# Shaping a minibinder against an ArnR1-like winged helix protein

A phenylalanine marks this site, its ring set on a target helix between a neighbouring arginine and a stretch of mostly nonpolar surface. It belongs to an ArnR1-like winged helix-turn-helix domain-containing protein from Bacillota, and the sequence here may be just one domain of it.

Target sequence: MSSSELRYLIAANDLAKELQSVKQTDIANRLHVTKVSAYNAIERLREKEYIEKNDRKIVLTDRGREVLNEYMTIIRFMSAHLSLHCGTTENQAYEDALNATCAFSDVTRNGVANFIKSEMKGAQQALID

The starting design is a helical minibinder of 63 residues: MTRRELYRLAFKEFAKAAKSGDPEAIRKYLMLLLDMYFQGEDGPTKEEYEEIKRIYFEAARRQ

Computed backbone of the complex, before any changes:
């Protein structure tokens, strides 16, 4: 998924936590983009089955939530380590992590996300032991 | 366990690891704390995150 498309999926997910019903105009306003640009990006996400439209209401599918979780797992990890170790601001680290994650092949992205999740699970288990 | 309870437990183990100079434990628990901060909601506050960073860099300088 392109970084542009991912930003729309993130916006849709964030707005779903804030609003009872998410519309295309809400996403366009959040991202400061034209109505045409938002329509085109949302149609691409719908074609990929990451979102669906129910009577103008935009909802993430299970596939959309799963793929977003894969991307965000990597983005949070990379953002944290870039900002901590490499002297970037949190905003710049987020932007660089997002773009880098989108540049990975699908196989690499899945493998990196699974590795990070496994490390997190191991650390959480150690707290309980 | 709530996210605040998880944070307190992770921070306790992180601080202990930093004091004892255990780099494997420091890295392990720091990873959890950073992920919780960047997720938001009931994770570390900005002030708590700044304290985590101070503890980390102080421990790194003593090695």
């Amino acid at each position: 998924m392109s970084s542009s498309e991912l930003r729309y999926l993130i916006a849709a997910n964030d707005l779903a936590k804030e609003l009872q019903s998410v519309k295309q105009t809400d996403i366009a306003n959040r991202l400061h983009v034209t109505k045409v640009s938002a329509y085109n990006a949302i149609e691409r996400l719908r074609e990929k089955e990451y979102i669906e439209k129910n009577d103008r209401k935009i909802v993430l599918t299970d596939r959309g939530r799963e793929v977003l979780n894969e991307y965000m797992t990597i983005i949070r990890f990379m953002s944290a380590h870039l900002s901590l170790h490499c002297g970037t601001t949190e905003n710049q680290a987020y932007e660089d992590a997002l773009n880098a994650t989108c540049a990975f092949s699908d196989v690499t992205r899945n493998g990196v996300a699974n590795f990070i999740k496994s490390e997190m699970k191991g650390a959480q288990q150690a707290l309980i032991d | 366990m709530t996210r605040r309870e998880l944070y307190r437990l992770a921070f306790k183990e992180f601080a202990k690891a930093a004091k004892s100079g255990d780099p494997e434990a420091i890295r392990k628990y720091l990873m959890l704390l950073l992920d919780m901060y960047f997720q938001g909601e009931d994770g570390p506050t900005k002030e708590e995150y700044e304290e985590i960073k101070r503890i980390y860099f102080e421990a790194a300088r003593r090695q």

All structures and outcomes below are computed, so however believable an effect on binding looks, it has not been measured.

The binder's second helix supplies most of the starting interface, reaching from target Leu127 across Phe77 to Arg76 and Glu90. Its first helix also meets target Leu127, and its third meets target Leu84, His85 and Glu90. Each step makes replacements in the incumbent, the best binder so far, and is judged against it.

## Step 1: p.Met31Ala and p.Leu32Ile

In helix 2, binder Met31 touches target Phe77, Glu119 and Met120, while binder Leu32 covers target Met120, Ala123, Gln124 and Leu127. The double replacement ranks lower.

No reliable pose emerges. Alanine removes nonpolar bulk and β-branched isoleucine suits a helix less well than leucine, so either could be responsible.

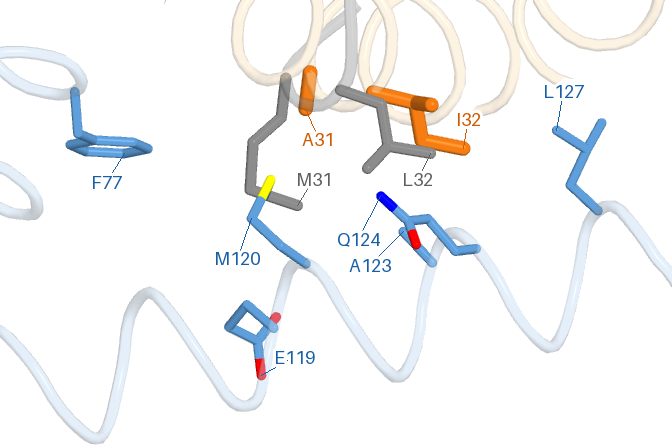
Binder p.Met31Ala and p.Leu32Ile near target Phe77, Met120 and Leu127, with old side chains gray, new ones orange and target residues blue. In every panel, a dashed line is a polar contact in that particular model; the text counts only contacts that most of the models share.

## Step 2: p.Lys28Met

Binder Lys28, in helix 2, rests against target Ala123. With methionine here, predicted affinity decreases.

Methionine keeps that contact and adds target Ala126, while binder Phe38 loses target Ser79. The extra nonpolar contact may not repay the removal of a positive charge near target Glu119.

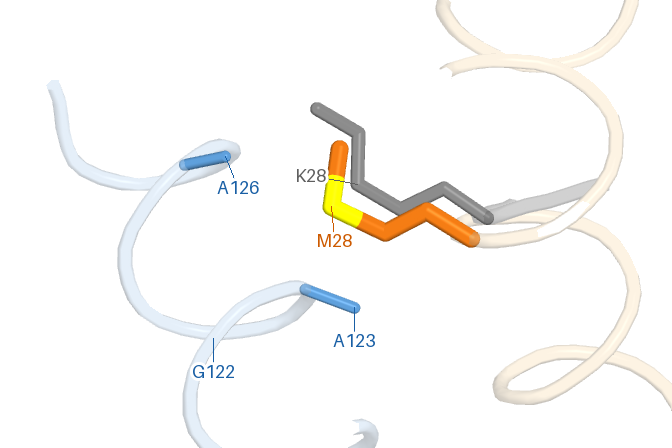
Binder p.Lys28Met beside target Gly122, Ala123 and Ala126.

## Step 3: p.Asp35Tyr

Binder Asp35, further along helix 2, forms a salt bridge with target Arg76 and touches target Met120. Tyrosine brings a predicted loss.

The ring lies against target Thr73, Arg76, Phe77 and Met120, but the salt bridge is gone. Binder Met31 also trades target Glu119 and Met120 for His81. The charge pair is probably worth more than the broader coverage.

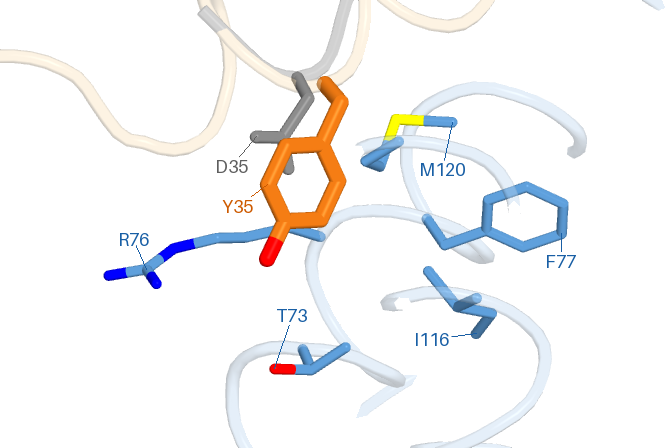
Binder p.Asp35Tyr among target Thr73, Arg76, Phe77 and Met120.

## Step 4: p.Leu32Pro

Binder Leu32 lies along the target helix carrying Met120, Ala123, Gln124 and Leu127. The proline variant ranks far lower.

Its placement on the target is uncertain. Proline lacks the backbone NH needed for helical hydrogen bonding, so it likely distorts the binder's main contact helix.

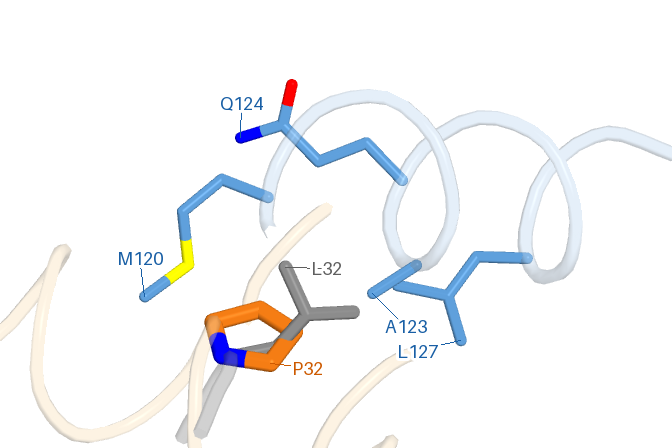
Binder p.Leu32Pro with target Met120, Ala123, Gln124 and Leu127.

## Step 5: p.Met31Trp

Binder Met31 extends a flexible chain toward target Phe77, Glu119 and Met120. Tryptophan gives a large predicted gain, and this design becomes the incumbent.

The indole retains target Phe77 and Glu119 and reaches His81 and Phe115. Target Met120 drops out of its contacts, and binder Leu30 leaves target Leu84. A broad, rigid ring plausibly fills this aromatic pocket better than methionine can.

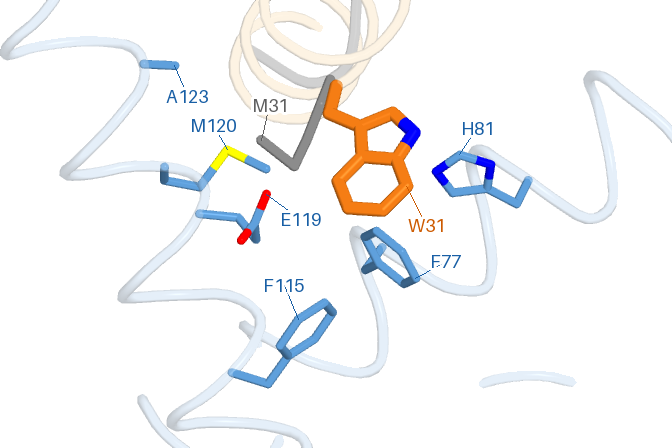
Binder p.Met31Trp among target Phe77, His81, Phe115 and Glu119.

## Step 6: p.Tyr29Gln

Binder Tyr29, in helix 2, leans on target Leu127. Predicted affinity is far lower with glutamine.

There is no dependable pose to inspect. The ring may be needed to cover the leucine or to support the binder's own fold, jobs that a flexible polar chain would do poorly.

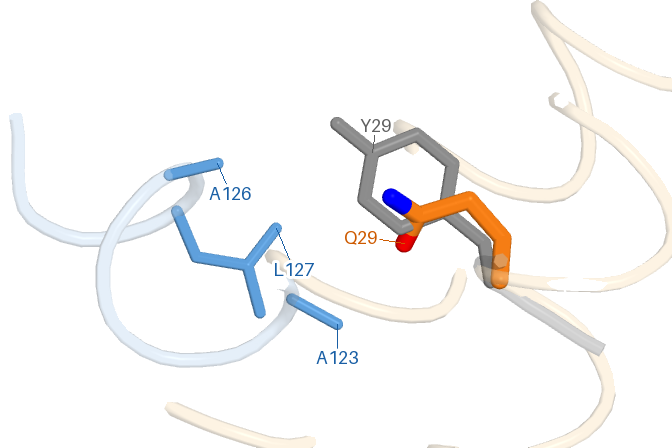
Binder p.Tyr29Gln near target Ala123, Ala126 and Leu127.

## Step 7: p.Arg27Asn

In the incumbent, Arg27 of binder helix 2 forms a salt bridge with target Glu119. Replacing it with asparagine produces a large predicted loss.

Asparagine makes no consistent target contact, although binder Leu30 regains target Leu84 and binder Trp31 picks up target Met120. The likely cost is the salt bridge, which a short, neutral amide cannot make.

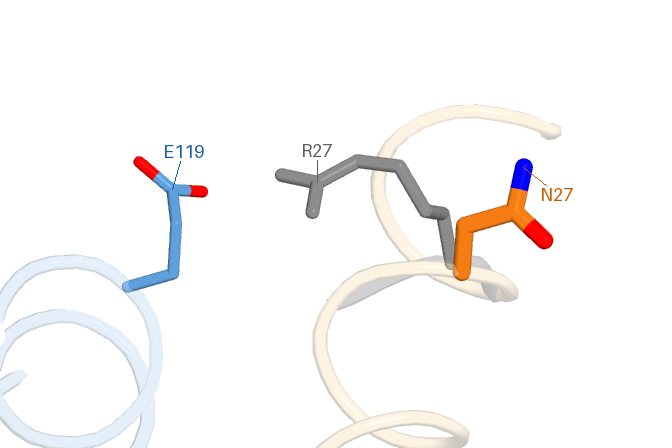
Binder p.Arg27Asn and target Glu119.

## Step 8: p.Phe38Trp

Late in helix 2, binder Phe38 sits over target Arg76, Ser79 and Ala80. The tryptophan version ranks higher, so Trp38 joins Trp31 in the incumbent.

The larger ring keeps those partners and extends to target Glu90 and Tyr94. It probably helps by burying more surface without giving up the existing fit.

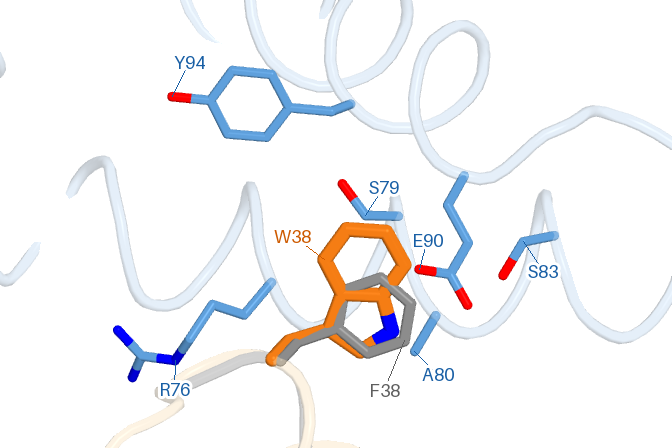
Binder p.Phe38Trp with target Arg76, Ser79, Ala80, Glu90 and Tyr94.

## Step 9: p.Glu41Asp

Binder Glu41, in a loop, only grazes target Lys17. Predicted affinity is essentially unchanged with aspartate, and the incumbent keeps glutamate.

The shorter acid has no persistent target contact. Such a marginal interaction presumably leaves little to lose.

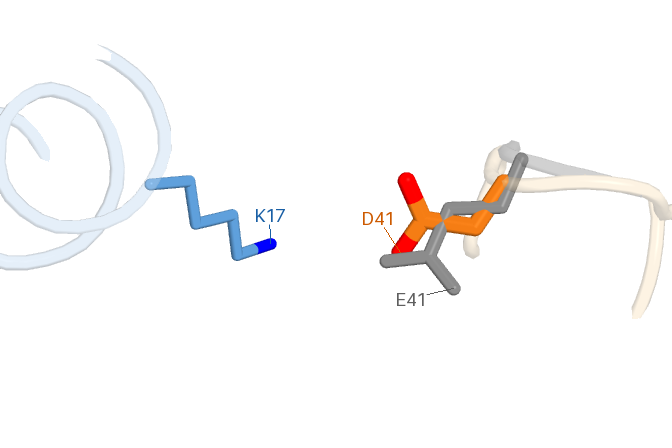
Binder p.Glu41Asp and target Lys17.

## Step 10: p.Tyr29Trp

Binder Tyr29, still against target Leu127, is exchanged for a larger aromatic residue. The design ranks lower.

Tryptophan touches target Ala123 as well as Leu127, so the contacts do not explain the result. Together with the glutamine variant, it suggests that tyrosine's particular size and shape suit this position.

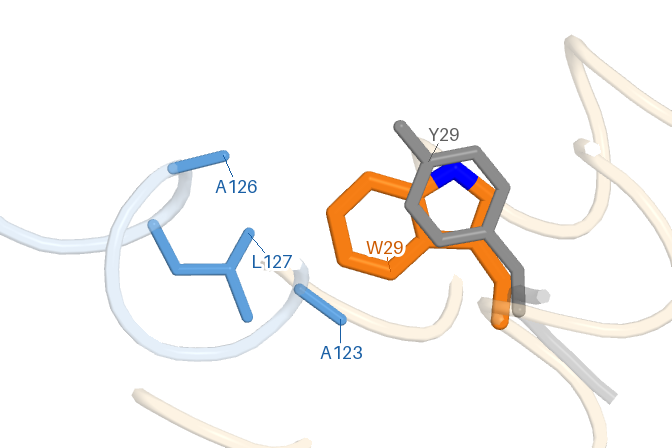
Binder p.Tyr29Trp near target Ala123, Ala126 and Leu127.

## Step 11: p.Leu32Tyr and p.Leu34Met

In helix 2, binder Leu32 now touches target Met120, Ala123 and Gln124, and binder Leu34 touches target Ala80. Predicted affinity increases, and both replacements are carried forward.

Tyrosine keeps the leucine's partners, reaches target Leu127 and hydrogen bonds to target Gln124. Methionine spans target Ala80, His81 and Leu84. Elsewhere, binder Ala10 meets target Leu127, and binder Trp31 gains a hydrogen bond to target His81. Fuller packing and the new polar bonds could both contribute, but neither replacement is tested alone.

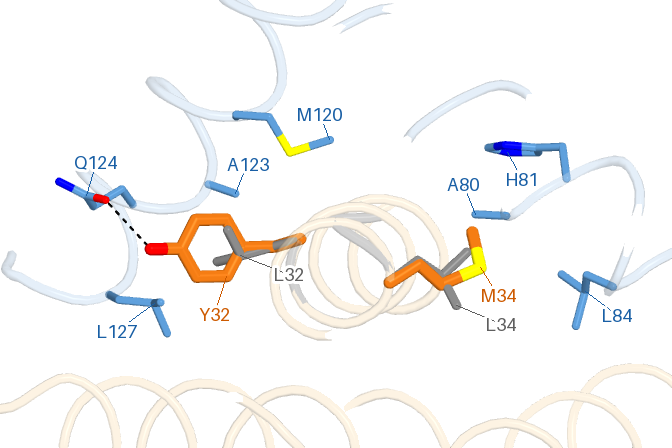
Binder p.Leu32Tyr and p.Leu34Met with target Ala80, His81, Leu84, Gln124 and Leu127.

## Step 12: p.Asp35Thr

Binder Asp35 still pairs with target Arg76 and lies against target Met120. With threonine, predicted affinity decreases sharply.

Only the methionine contact survives. A large and a small neutral residue have now both lost ground here, which points to the negative charge as the useful feature.

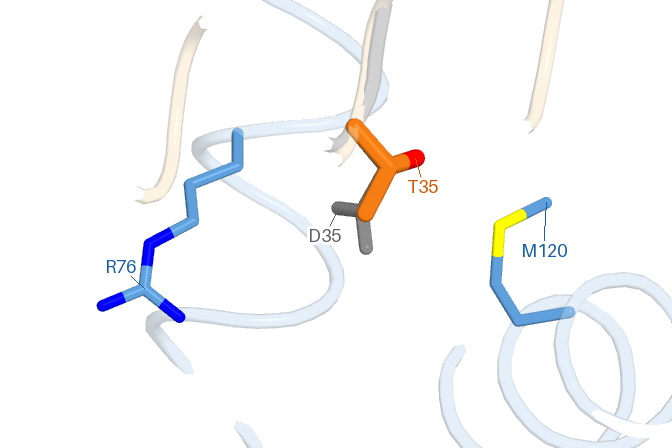
Binder p.Asp35Thr beside target Arg76 and Met120.

## Step 13: p.Leu30Pro and p.Tyr49His

Binder Leu30, in helix 2, just brushes target Leu84, and binder Tyr49, in helix 3, skims target Ala80 and Glu90. The result is a large predicted loss.

Proline contacts target Leu84, and histidine hydrogen bonds to target Glu90. Other contacts appear too, but binder Arg27, Lys28 and Trp31 respectively lose the salt bridge to target Glu119, the contact with Ala123 and the hydrogen bond to His81. Proline may be disturbing helix 2, though its effect cannot be separated from the histidine's.

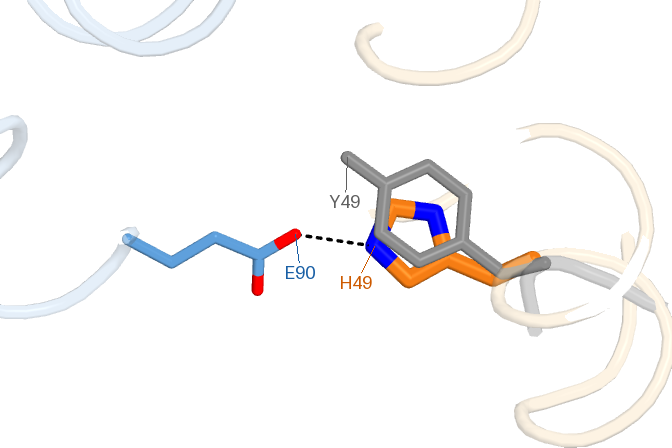
Binder p.Tyr49His near target Glu90, with the old binder laid onto the new pose.

## Step 14: p.Trp38Val

Binder Trp38 covers target Arg76, Ser79, Ala80, Glu90 and Tyr94. Valine in its place ranks lower.

It reaches only target Arg76 and Ala80, and binder Tyr56 loses target Leu84. Binder Glu50 is no longer close to the like charge of target Glu90, but any relief appears insufficient. As with phenylalanine, a side chain smaller than tryptophan probably leaves useful surface uncovered.

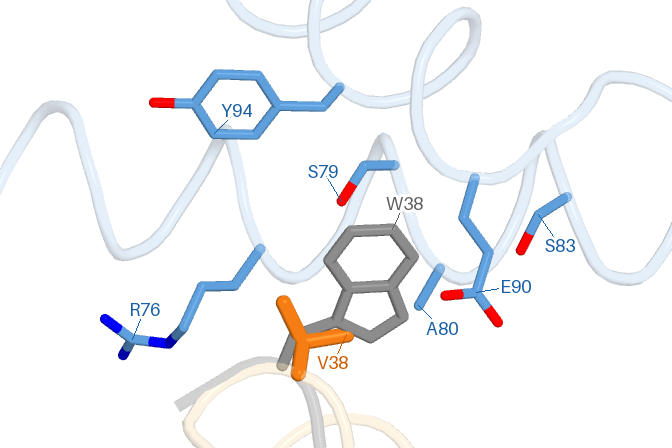
Binder p.Trp38Val with target Arg76, Ser79, Ala80, Glu90 and Tyr94.

## Step 15: p.Trp31Ile and p.Tyr37Asn

Binder Trp31 sits among target Phe77, His81, Phe115 and Glu119, hydrogen bonding to the histidine. Binder Tyr37, also in helix 2, touches and hydrogen bonds to target Glu90. Predicted affinity is far lower with both replaced.

No trustworthy pose is found. Isoleucine likely underfills the pocket and asparagine may fall short of the glutamate, but the share of each is unknown.

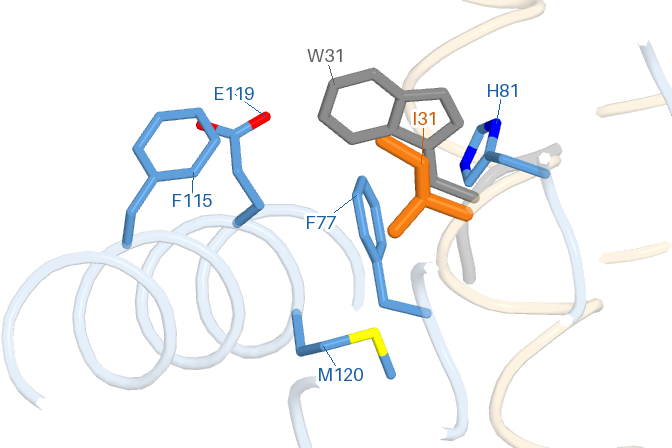
Binder p.Trp31Ile among target Phe77, His81, Phe115 and Glu119.

## Step 16: p.Lys28Asp

This replacement reverses the charge of binder Lys28, which rests on target Ala123. The variant ranks far lower.

Aspartate ends up close to target Glu119. Binder Trp31 loses target Phe115, and binder Tyr32 loses its hydrogen bond to target Gln124. Repulsion between the acids is a reasonable explanation, and it fits the milder loss with neutral methionine, although that was in an earlier incumbent.

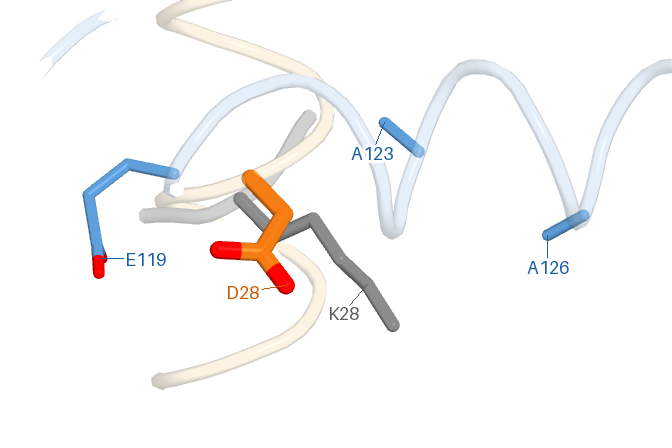
Binder p.Lys28Asp near target Glu119, Ala123 and Ala126.

## Step 17: p.Trp31Glu

Glutamate takes the place of binder Trp31, whose ring contacts target Phe77, His81, Phe115 and Glu119. Predicted affinity is lower.

The acid still touches target Phe77 and hydrogen bonds to His81, but it misses Phe115 and brings a like charge near Glu119. The hydrogen bond alone seems unable to stand in for aromatic bulk.

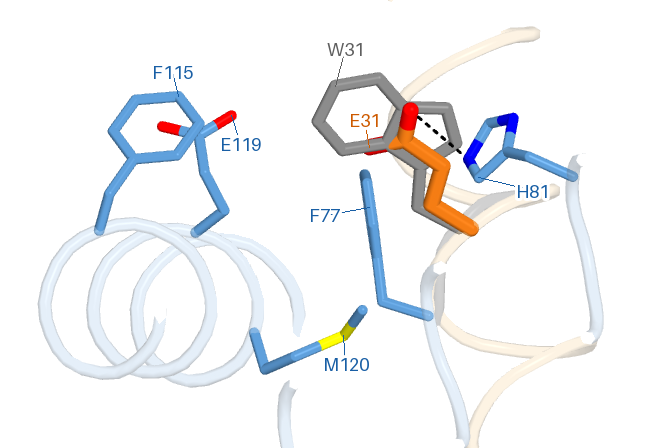
Binder p.Trp31Glu among target Phe77, His81, Phe115 and Glu119.

## The final design

The best design is the incumbent from step 11: MTRRELYRLAFKEFAKAAKSGDPEAIRKYLWYLMDMYWQGEDGPTKEEYEEIKRIYFEAARRQ

It carries p.Met31Trp, p.Leu32Tyr, p.Leu34Met and p.Phe38Trp. It ranks far higher than the starting design, and its interface is predicted with confidence.

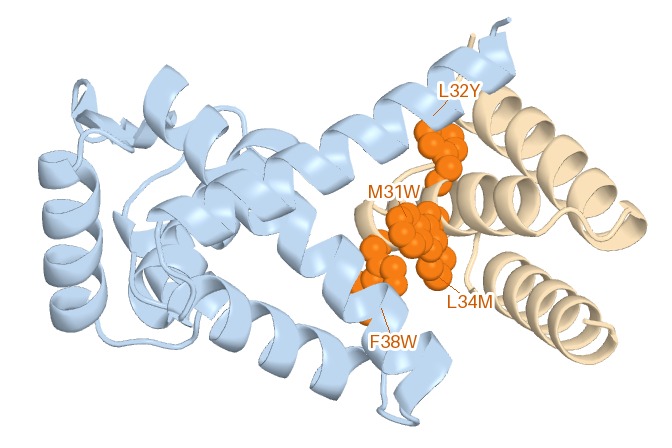
The whole final complex, with the target pale blue, the binder pale orange and side chains that differ from the start as orange spheres.

## What this target wants from a binder

The predictions favor a continuous second helix with large side chains in specific places. Tryptophan suits binder position 31, among target Phe77, His81 and Phe115, and position 38, where it stretches from target Arg76 to Tyr94. Binder Tyr32 and Met34 are favored as a pair, facing target Gln124 and Leu84 respectively. Size alone is no guide, since tyrosine outranks both tryptophan and glutamine at binder position 29.

Around this core, the predictions favor complementary charges: binder Asp35 against target Arg76, and binder Arg27 and Lys28 near target Glu119. Loop position 41 accepts either acid at the step tested, though its glutamate forms a salt bridge with target Lys17 in the final model.

The things to avoid are proline within helix 2, acids at binder positions 28 and 31, smaller residues in place of either tryptophan, and giving up a salt bridge for extra packing.